Side-chain swaps in a nanobody against a DUF2922 protein

The target is a DUF2922 domain-containing protein from Bacillales: MAKTLQLNFTTSAGKNVMLTVDEPREDMTPAEVEAAMQQIIASGVFGVEGAFLAASKGARIVERNVTDLEIR

The starting nanobody, numbered sequentially rather than by an antibody scheme: EVQVVESGGGLVQPGGSLRLSCAASGFTFDSFNSLIAWYRQAPGNQHERVAIIIASGFKLYPDSVKGRFTISRDNAKNTGYLQMNSLKSEDTAVYYCARVEKDRSTGEWVHYWGQGTQVTVSS

Predicted starting complex, target first:
Amino acid sequence: MAKTLQLNFTTSAGKNVMLTVDEPREDMTPAEVEAAMQQIIASGVFGVEGAFLAASKGARIVERNVTDLEIR
Amino acid sequence: EVQVVESGGGLVQPGGSLRLSCAASGFTFDSFNSLIAWYRQAPGNQHERVAIIIASGFKLYPDSVKGRFTISRDNAKNTGYLQMNSLKSEDTAVYYCARVEKDRSTGEWVHYWGQGTQVTVSS
Repeated sequence: MAKTLQLNFTTSAGKNVMLTVDEPREDMTPAEVEAAMQQIIASGVFGVEGAFLAASKGARIVERNVTDLEIR
Repeated sequence: EVQVVESGGGLVQPGGSLRLSCAASGFTFDSFNSLIAWYRQAPGNQHERVAIIIASGFKLYPDSVKGRFTISRDNAKNTGYLQMNSLKSEDTAVYYCARVEKDRSTGEWVHYWGQGTQVTVSS
């Protein structure tokens, strides 16, 4: 199963930015995710031209499942 | 004095692999607050972030390298790694490692850059 953790942020210019983490740990807590998002913001490593990540907007785990239908 | 040194670059054919290393020294590594980032710059282009690993173990990649590059770290050796597989000519660039640390005495985030290592993908 392919799971993706989506981290949504707002930049200092008001734009939305999403960063993704593939195959996140199964035992992650919301508190761990929030702490990671604050580290990403505070460290400044994800600057967008003219803006920096300023606030967390939310996080979600997305799982995609595919079922092949039998057709001929 | 804090030093960051990249190594492992070189010339490789398309489809090949390289493993880059990012060794750091000269600071007390204390940190679930540190992170490692890899950037690259080709001539005429802006720096592109190609991998980040943060203290919690989250690994972040842009779509251009996702599935081909893997970042890792060995905290005991104070070293980060970038495994680059399925290399393409478009991956040709100088690769830079950044160590980003929160200074415990000031509370400020400090970025330490290496001098870069050249990766060339050419037949």

All structures and outcomes here are computed predictions, not laboratory measurements.

With Val100Asp in the nanobody, is binding to the target tightened or loosened?

Prediction: Loosened, by the look of it. Val100 in CDR3 rests against target Val45, while the mutant finds no reliable pose. A charged carboxylate probably suits this nonpolar neighbour poorly. The starting design remains the parent, meaning the best design so far.

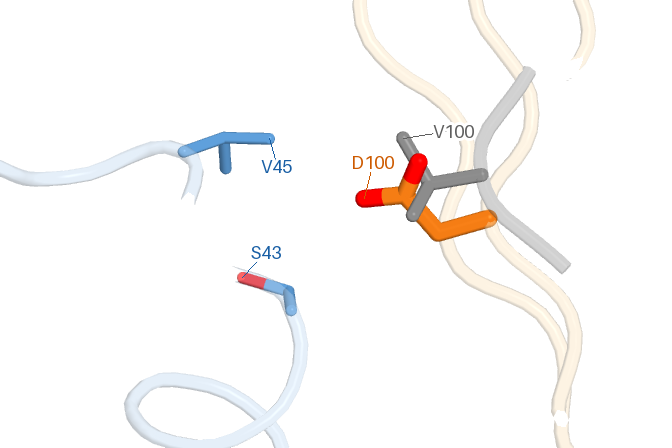
Val100Asp near target Ser43 and Val45, with the old side chain gray, the new one orange and target residues blue. In every panel, a dashed line is a polar contact in that particular model; only those that persist from model to model count as bonds in the text.

How would you characterise the impact of Ile52Leu/Trp109Val on the bound state?

Prediction: It is destabilised. Ile52 in CDR2 touches target Val45 and Phe46. Trp109 in CDR3 covers target Gln39, Ala42 and Ser43 and hydrogen-bonds to the Ala42 backbone. The mutant cannot be placed with confidence. Valine may be too small to cover that helix, though the altered branching at 52 could also matter. The parent stays.

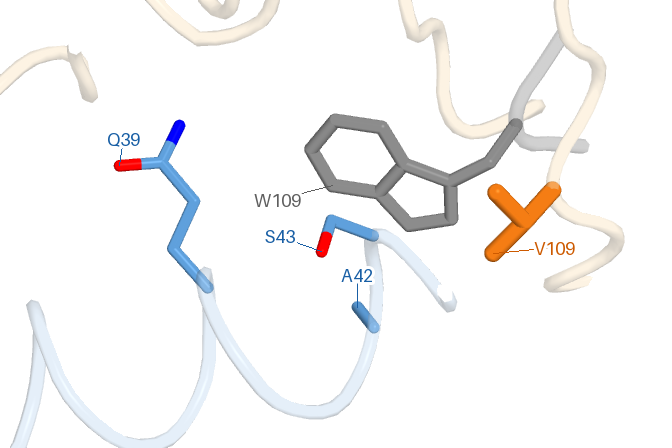
Trp109Val beside target Gln39, Ala42 and Ser43.

Should Leu60Phe be avoided?

Prediction: No, it is expected to boost binding. Leu60 in CDR2 meets target Leu19, Val21 and Phe46. Phenylalanine keeps these and adds Leu7, Thr20 and Ile40, so the larger ring seems to fill this mostly hydrophobic patch better. This mutant becomes the parent.

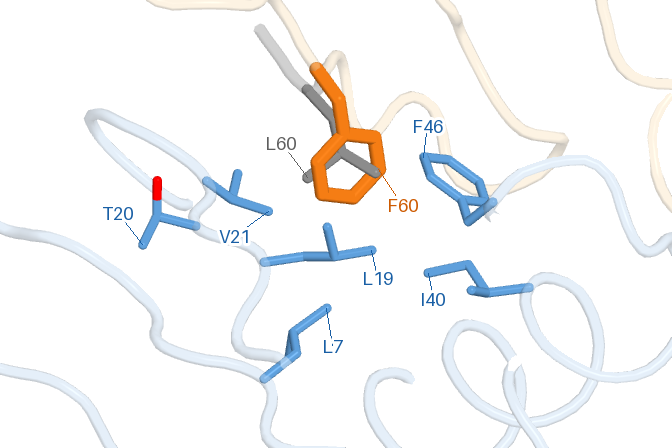
Leu60Phe among target Leu7, Leu19, Thr20, Val21, Ile40 and Phe46.

What is your best estimate: does Phe32Tyr/Phe60Leu strengthen, weaken or preserve binding?

Prediction: It weakens binding, by this estimate. Position 32 in CDR1 loses its backbone hydrogen bond to target Gln39, and Leu60 gives up target Leu7, Thr20 and Ile40. Binder Leu35 also leaves Gln39, and binder Arg49 loses a hydrogen bond to the backbone of target Val45. Undoing the previous gain probably explains at least part of the drop. Neither swap is kept.

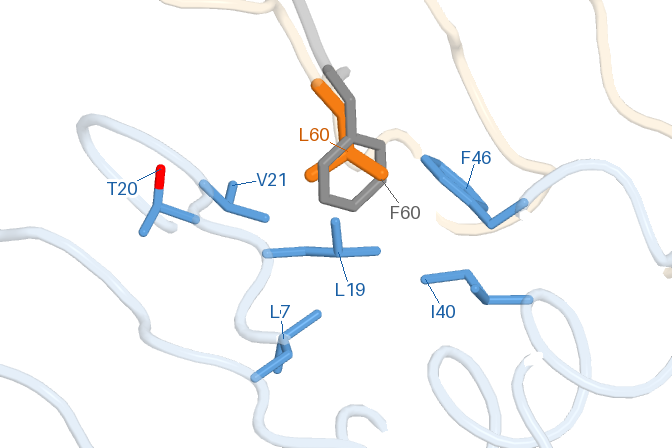
Phe60Leu among target Leu7, Leu19, Thr20, Val21, Ile40 and Phe46.

If Leu35Gln/Phe60Met were the only difference from the parent, would binding remain the same?

Prediction: No, modelled binding falls sharply. Leu35 in CDR1 lies against target Gln39, Ser43 and Val45, and Phe60 fills its hydrophobic patch, but the mutant has no dependable pose. A polar amide beside Val45, a flexible chain replacing the ring, or both could be responsible. The parent stands.

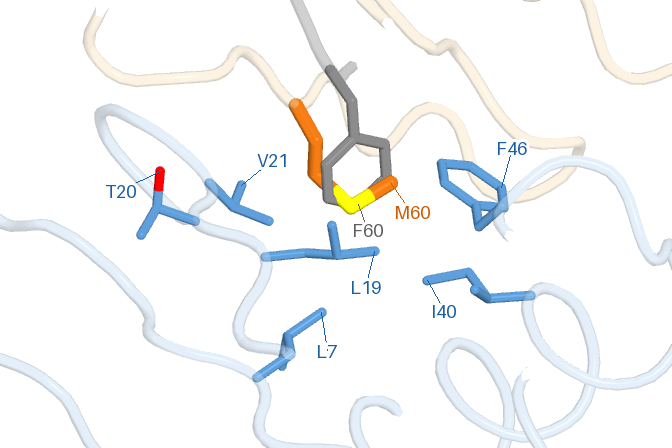
Phe60Met with target Leu7, Leu19, Thr20, Val21, Ile40 and Phe46.

With Phe32Asp/Glu108Arg, is binding tightened or loosened?

Prediction: Tightened, as modelled. Asp32 keeps the hydrogen bond from its backbone to target Gln39, so that bond needs no ring. Position 108 in CDR3 has no lasting target contact before or after, and binder Leu35 loses target Ser43. The contacts do not explain the gain. Both swaps carry forward.

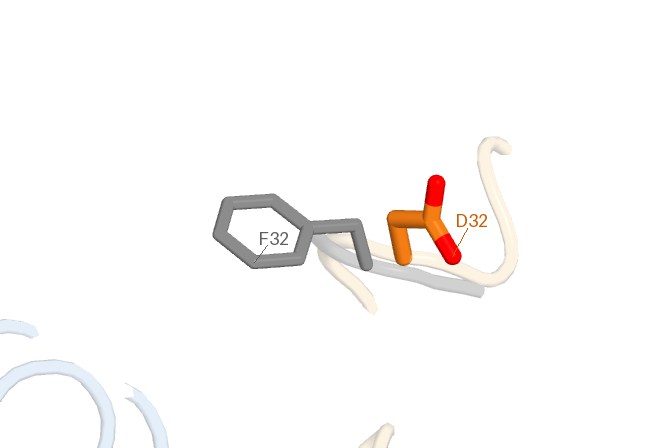
Phe32Asp, with no target residue close enough to draw.

What is the impact of Leu35Ile/Phe60His on the bound state?

Prediction: It is greatly destabilised. Ile35 keeps target Gln39 but loses Val45, and His60 retains only target Leu19 and Phe46. New contacts from binder Phe58 to target Leu7 and Val33 do not compensate. The smaller, more polar histidine plausibly suits the hydrophobic patch poorly, although this mutant cannot separate the swaps. The parent is unchanged.

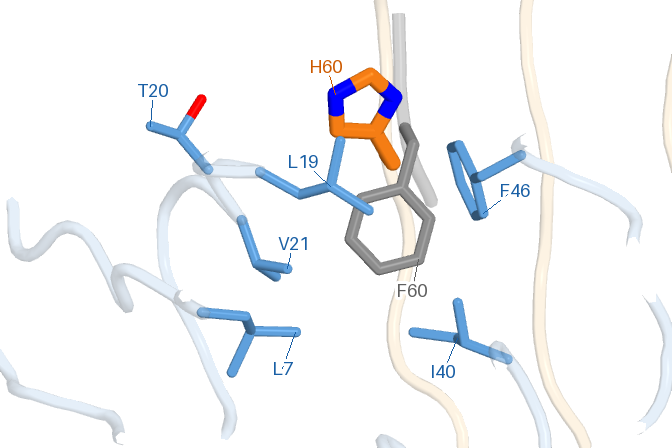
Phe60His with target Leu7, Leu19, Thr20, Val21, Ile40 and Phe46.

Should Ile36Thr/Ala55Ser be avoided?

Prediction: No, computed binding improves. Ala55 in CDR2 hydrogen-bonds to target Gln39 through its backbone, and serine keeps that bond while adding one from its hydroxyl. Binder position 36 in CDR1 makes no consistent target contact either way. The new bond is a plausible cause, but an indirect effect of Thr36 remains possible. Both swaps join the parent.

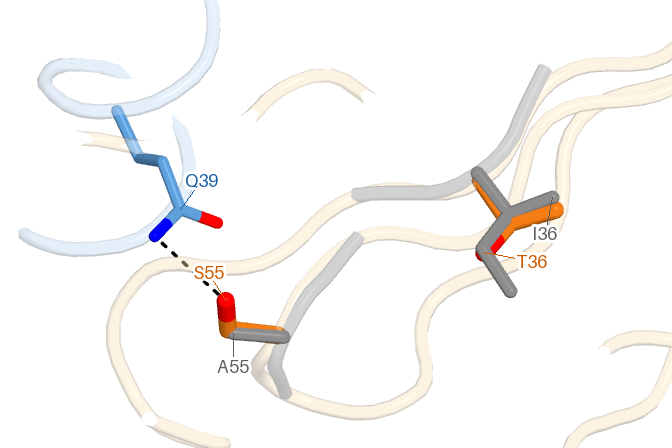
Ala55Ser and Ile36Thr with target Gln39.

Would you estimate that Ala37Val strengthens, weakens or preserves binding?

Prediction: It roughly preserves binding, by this estimate. Ala37 in CDR1 only grazes target Val45. Valine packs against it, and binder Val100 gains contact too, but the binder's framework Tyr39 loses its hydrogen bond to the Val45 backbone. The gains and the loss may cancel. The parent keeps alanine.

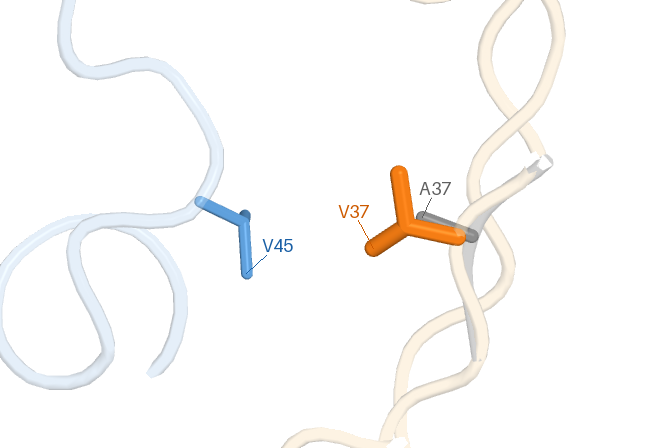
Ala37Val beside target Val45.

If Ile54Arg/Ser56Asn were the only difference from the parent, would binding remain the same?

Prediction: No, a large decrease is expected. In CDR2, Ile54 sits on Ala36 and Ile40 of the target helix, while Ser56 brushes target Ala36 and Gln39. No convincing pose emerges for the mutant. A long, charged arginine likely fits that nonpolar surface badly, though Asn56 may contribute. Both swaps are dropped.

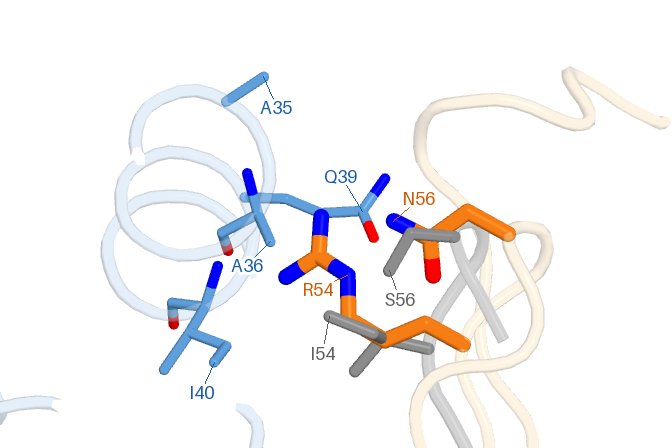
Ile54Arg/Ser56Asn laid onto the parent's pose, with target Ala35, Ala36, Gln39 and Ile40.

With Asn33Arg/Phe60Tyr, is binding tightened or loosened?

Prediction: Much loosened, as modelled. Asn33 in CDR1 lightly touches target Gln39, whereas arginine finds no steady partner. Tyr60 keeps only target Phe46, perhaps because its hydroxyl is hard to bury among nonpolar side chains. Either swap may add to the loss, which new contacts from binder Val100 and His111 to target Val45 fail to offset. The parent stays.

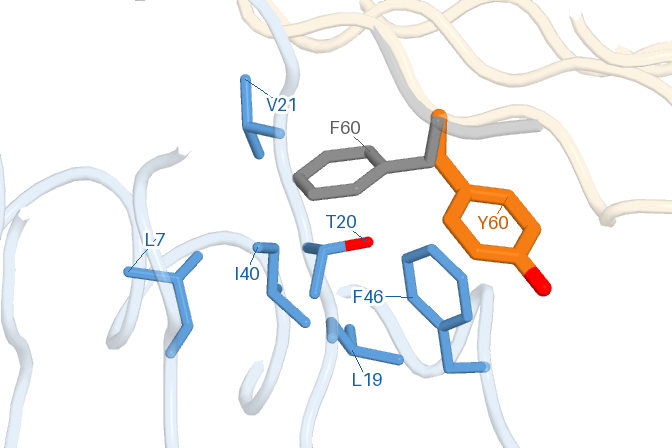
Phe60Tyr with target Leu7, Leu19, Thr20, Val21, Ile40 and Phe46.

How would you characterise the impact of Phe58Gly on the bound state?

Prediction: It is severely destabilised. Phe58 in CDR2 nestles among target Leu5, Val21, Met28 and Ala36, while glycine scarcely reaches Val21. Binder Val100 gains target Val45, to little avail. This lone swap suggests that the hydrophobic site needs filling, although glycine may also make the loop more flexible. It is not kept.

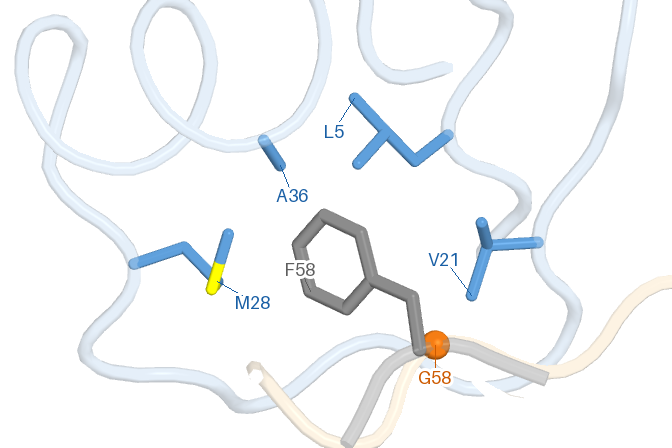
Phe58Gly with target Leu5, Val21, Met28 and Ala36.

Should Ser34Asn/Phe58Leu be avoided?

Prediction: Not necessarily; it is about neutral. Position 34 in CDR1 has no persistent target contact with either residue. Leu58 loses target Leu5 and Ala36 but holds Val21 and Met28, which suggests that hydrophobic bulk can serve here without a ring. With no clear gain, the parent stands.

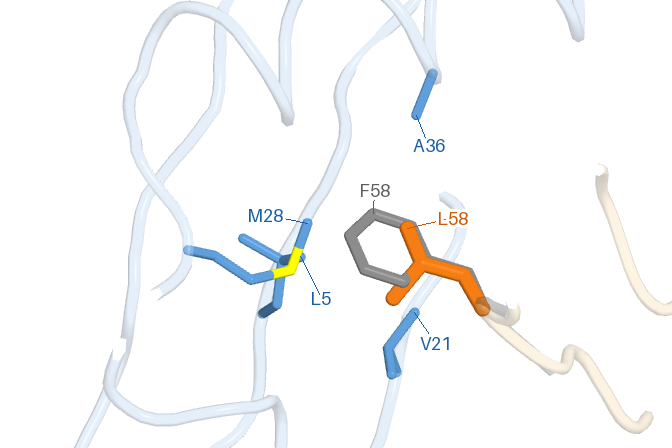
Phe58Leu with target Leu5, Val21, Met28 and Ala36.

By your best estimate, does Ser55Lys/Phe60Trp strengthen, weaken or preserve binding?

Prediction: It weakens binding greatly, by this estimate. Lys55 forfeits the backbone and side-chain hydrogen bonds to target Gln39. Trp60 touches only target Leu19 and Phe46, as if too bulky to settle in. Either loss could matter. Binder Phe58 and His111 gain target Leu7 and Val45 respectively, and framework Lys66 hydrogen-bonds to target Thr20, without making up the difference. Neither swap carries forward.

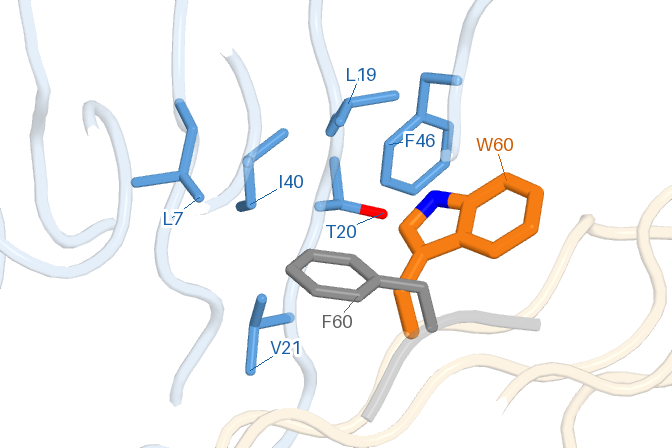
Phe60Trp with target Leu7, Leu19, Thr20, Val21, Ile40 and Phe46.

If Leu35Ile/Phe58Met were the only difference from the parent, would binding remain the same?

Prediction: No, it is expected to increase. Ile35 touches target Gln39 and Val45 just as leucine does. Met58 keeps target Leu5, Val21, Met28 and Ala36 and adds Val33, perhaps because a flexible chain follows the site's shape better. Neither swap can take sole credit, and both enter the parent. The tolerance of Ile35 here also points to histidine as the likelier problem in Leu35Ile/Phe60His.

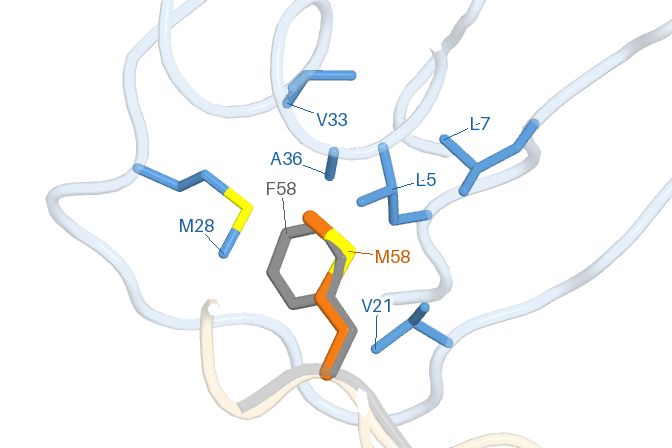
Phe58Met with target Leu5, Leu7, Val21, Met28, Val33 and Ala36.

With Ile54Ala/Trp109Tyr, is binding tightened or loosened?

Prediction: Loosened, as computed. Ala54 loses target Ala36 and Ile40 and merely skims Gln39. Tyr109 still covers target Gln39, Ala42 and Ser43 and adds a hydrogen bond to Gln39. Binder Met58 loses target Val33, while binder Val100 and His111 gain target Val45. Lost packing at 54 looks the likelier cause, though it is not isolated. The parent is retained.

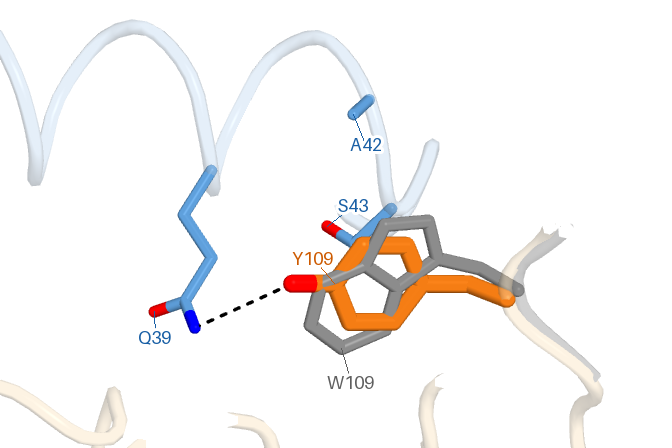
Trp109Tyr beside target Gln39, Ala42 and Ser43.

The best design overall carries Phe32Asp/Leu35Ile/Ile36Thr/Ala55Ser/Phe58Met/Leu60Phe/Glu108Arg. Its interface is confidently modelled, and it is predicted to bind far better than the start.

Its sequence: EVQVVESGGGLVQPGGSLRLSCAASGFTFDSDNSITAWYRQAPGNQHERVAIIISSGMKFYPDSVKGRFTISRDNAKNTGYLQMNSLKSEDTAVYYCARVEKDRSTGRWVHYWGQGTQVTVSS

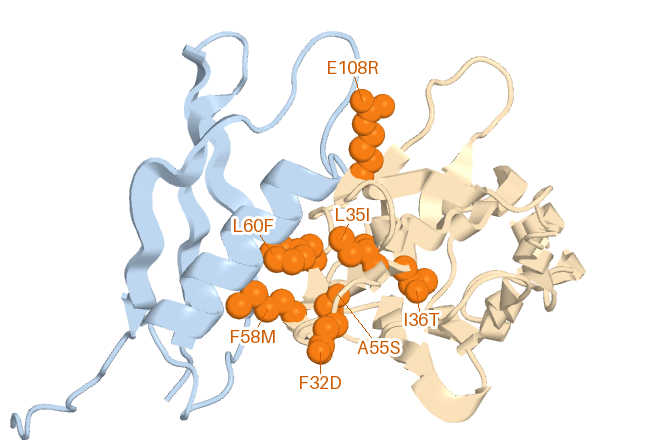
The final complex, with the target pale blue, the binder pale orange and side chains that differ from the start as orange spheres.

For this target, the predictions favour a hydrophobic CDR2. Phenylalanine at 60 is the best-supported gain, reaching the target's strands as well as its Ile40 and Phe46. Position 58 wants a sizeable nonpolar side chain against target Val21 and Met28, with methionine in the best design and phenylalanine or leucine workable. Isoleucine appears to suit 54, against the target helix.

Around that core, they favour nonpolar residues at 35, 52 and 100 near target Val45, a serine at 55 that hydrogen-bonds to target Gln39, and a broad aromatic at 109 over the helix. Binder Tyr39, Arg49 and His111 add hydrogen bonds to the target backbone. The predictions argue directly against Asp100 and Gly58. On the weaker evidence of paired swaps, they also discourage methionine, histidine, tyrosine or tryptophan at 60, arginine or alanine at 54, and Gln35, Leu52, Lys55 or Val109.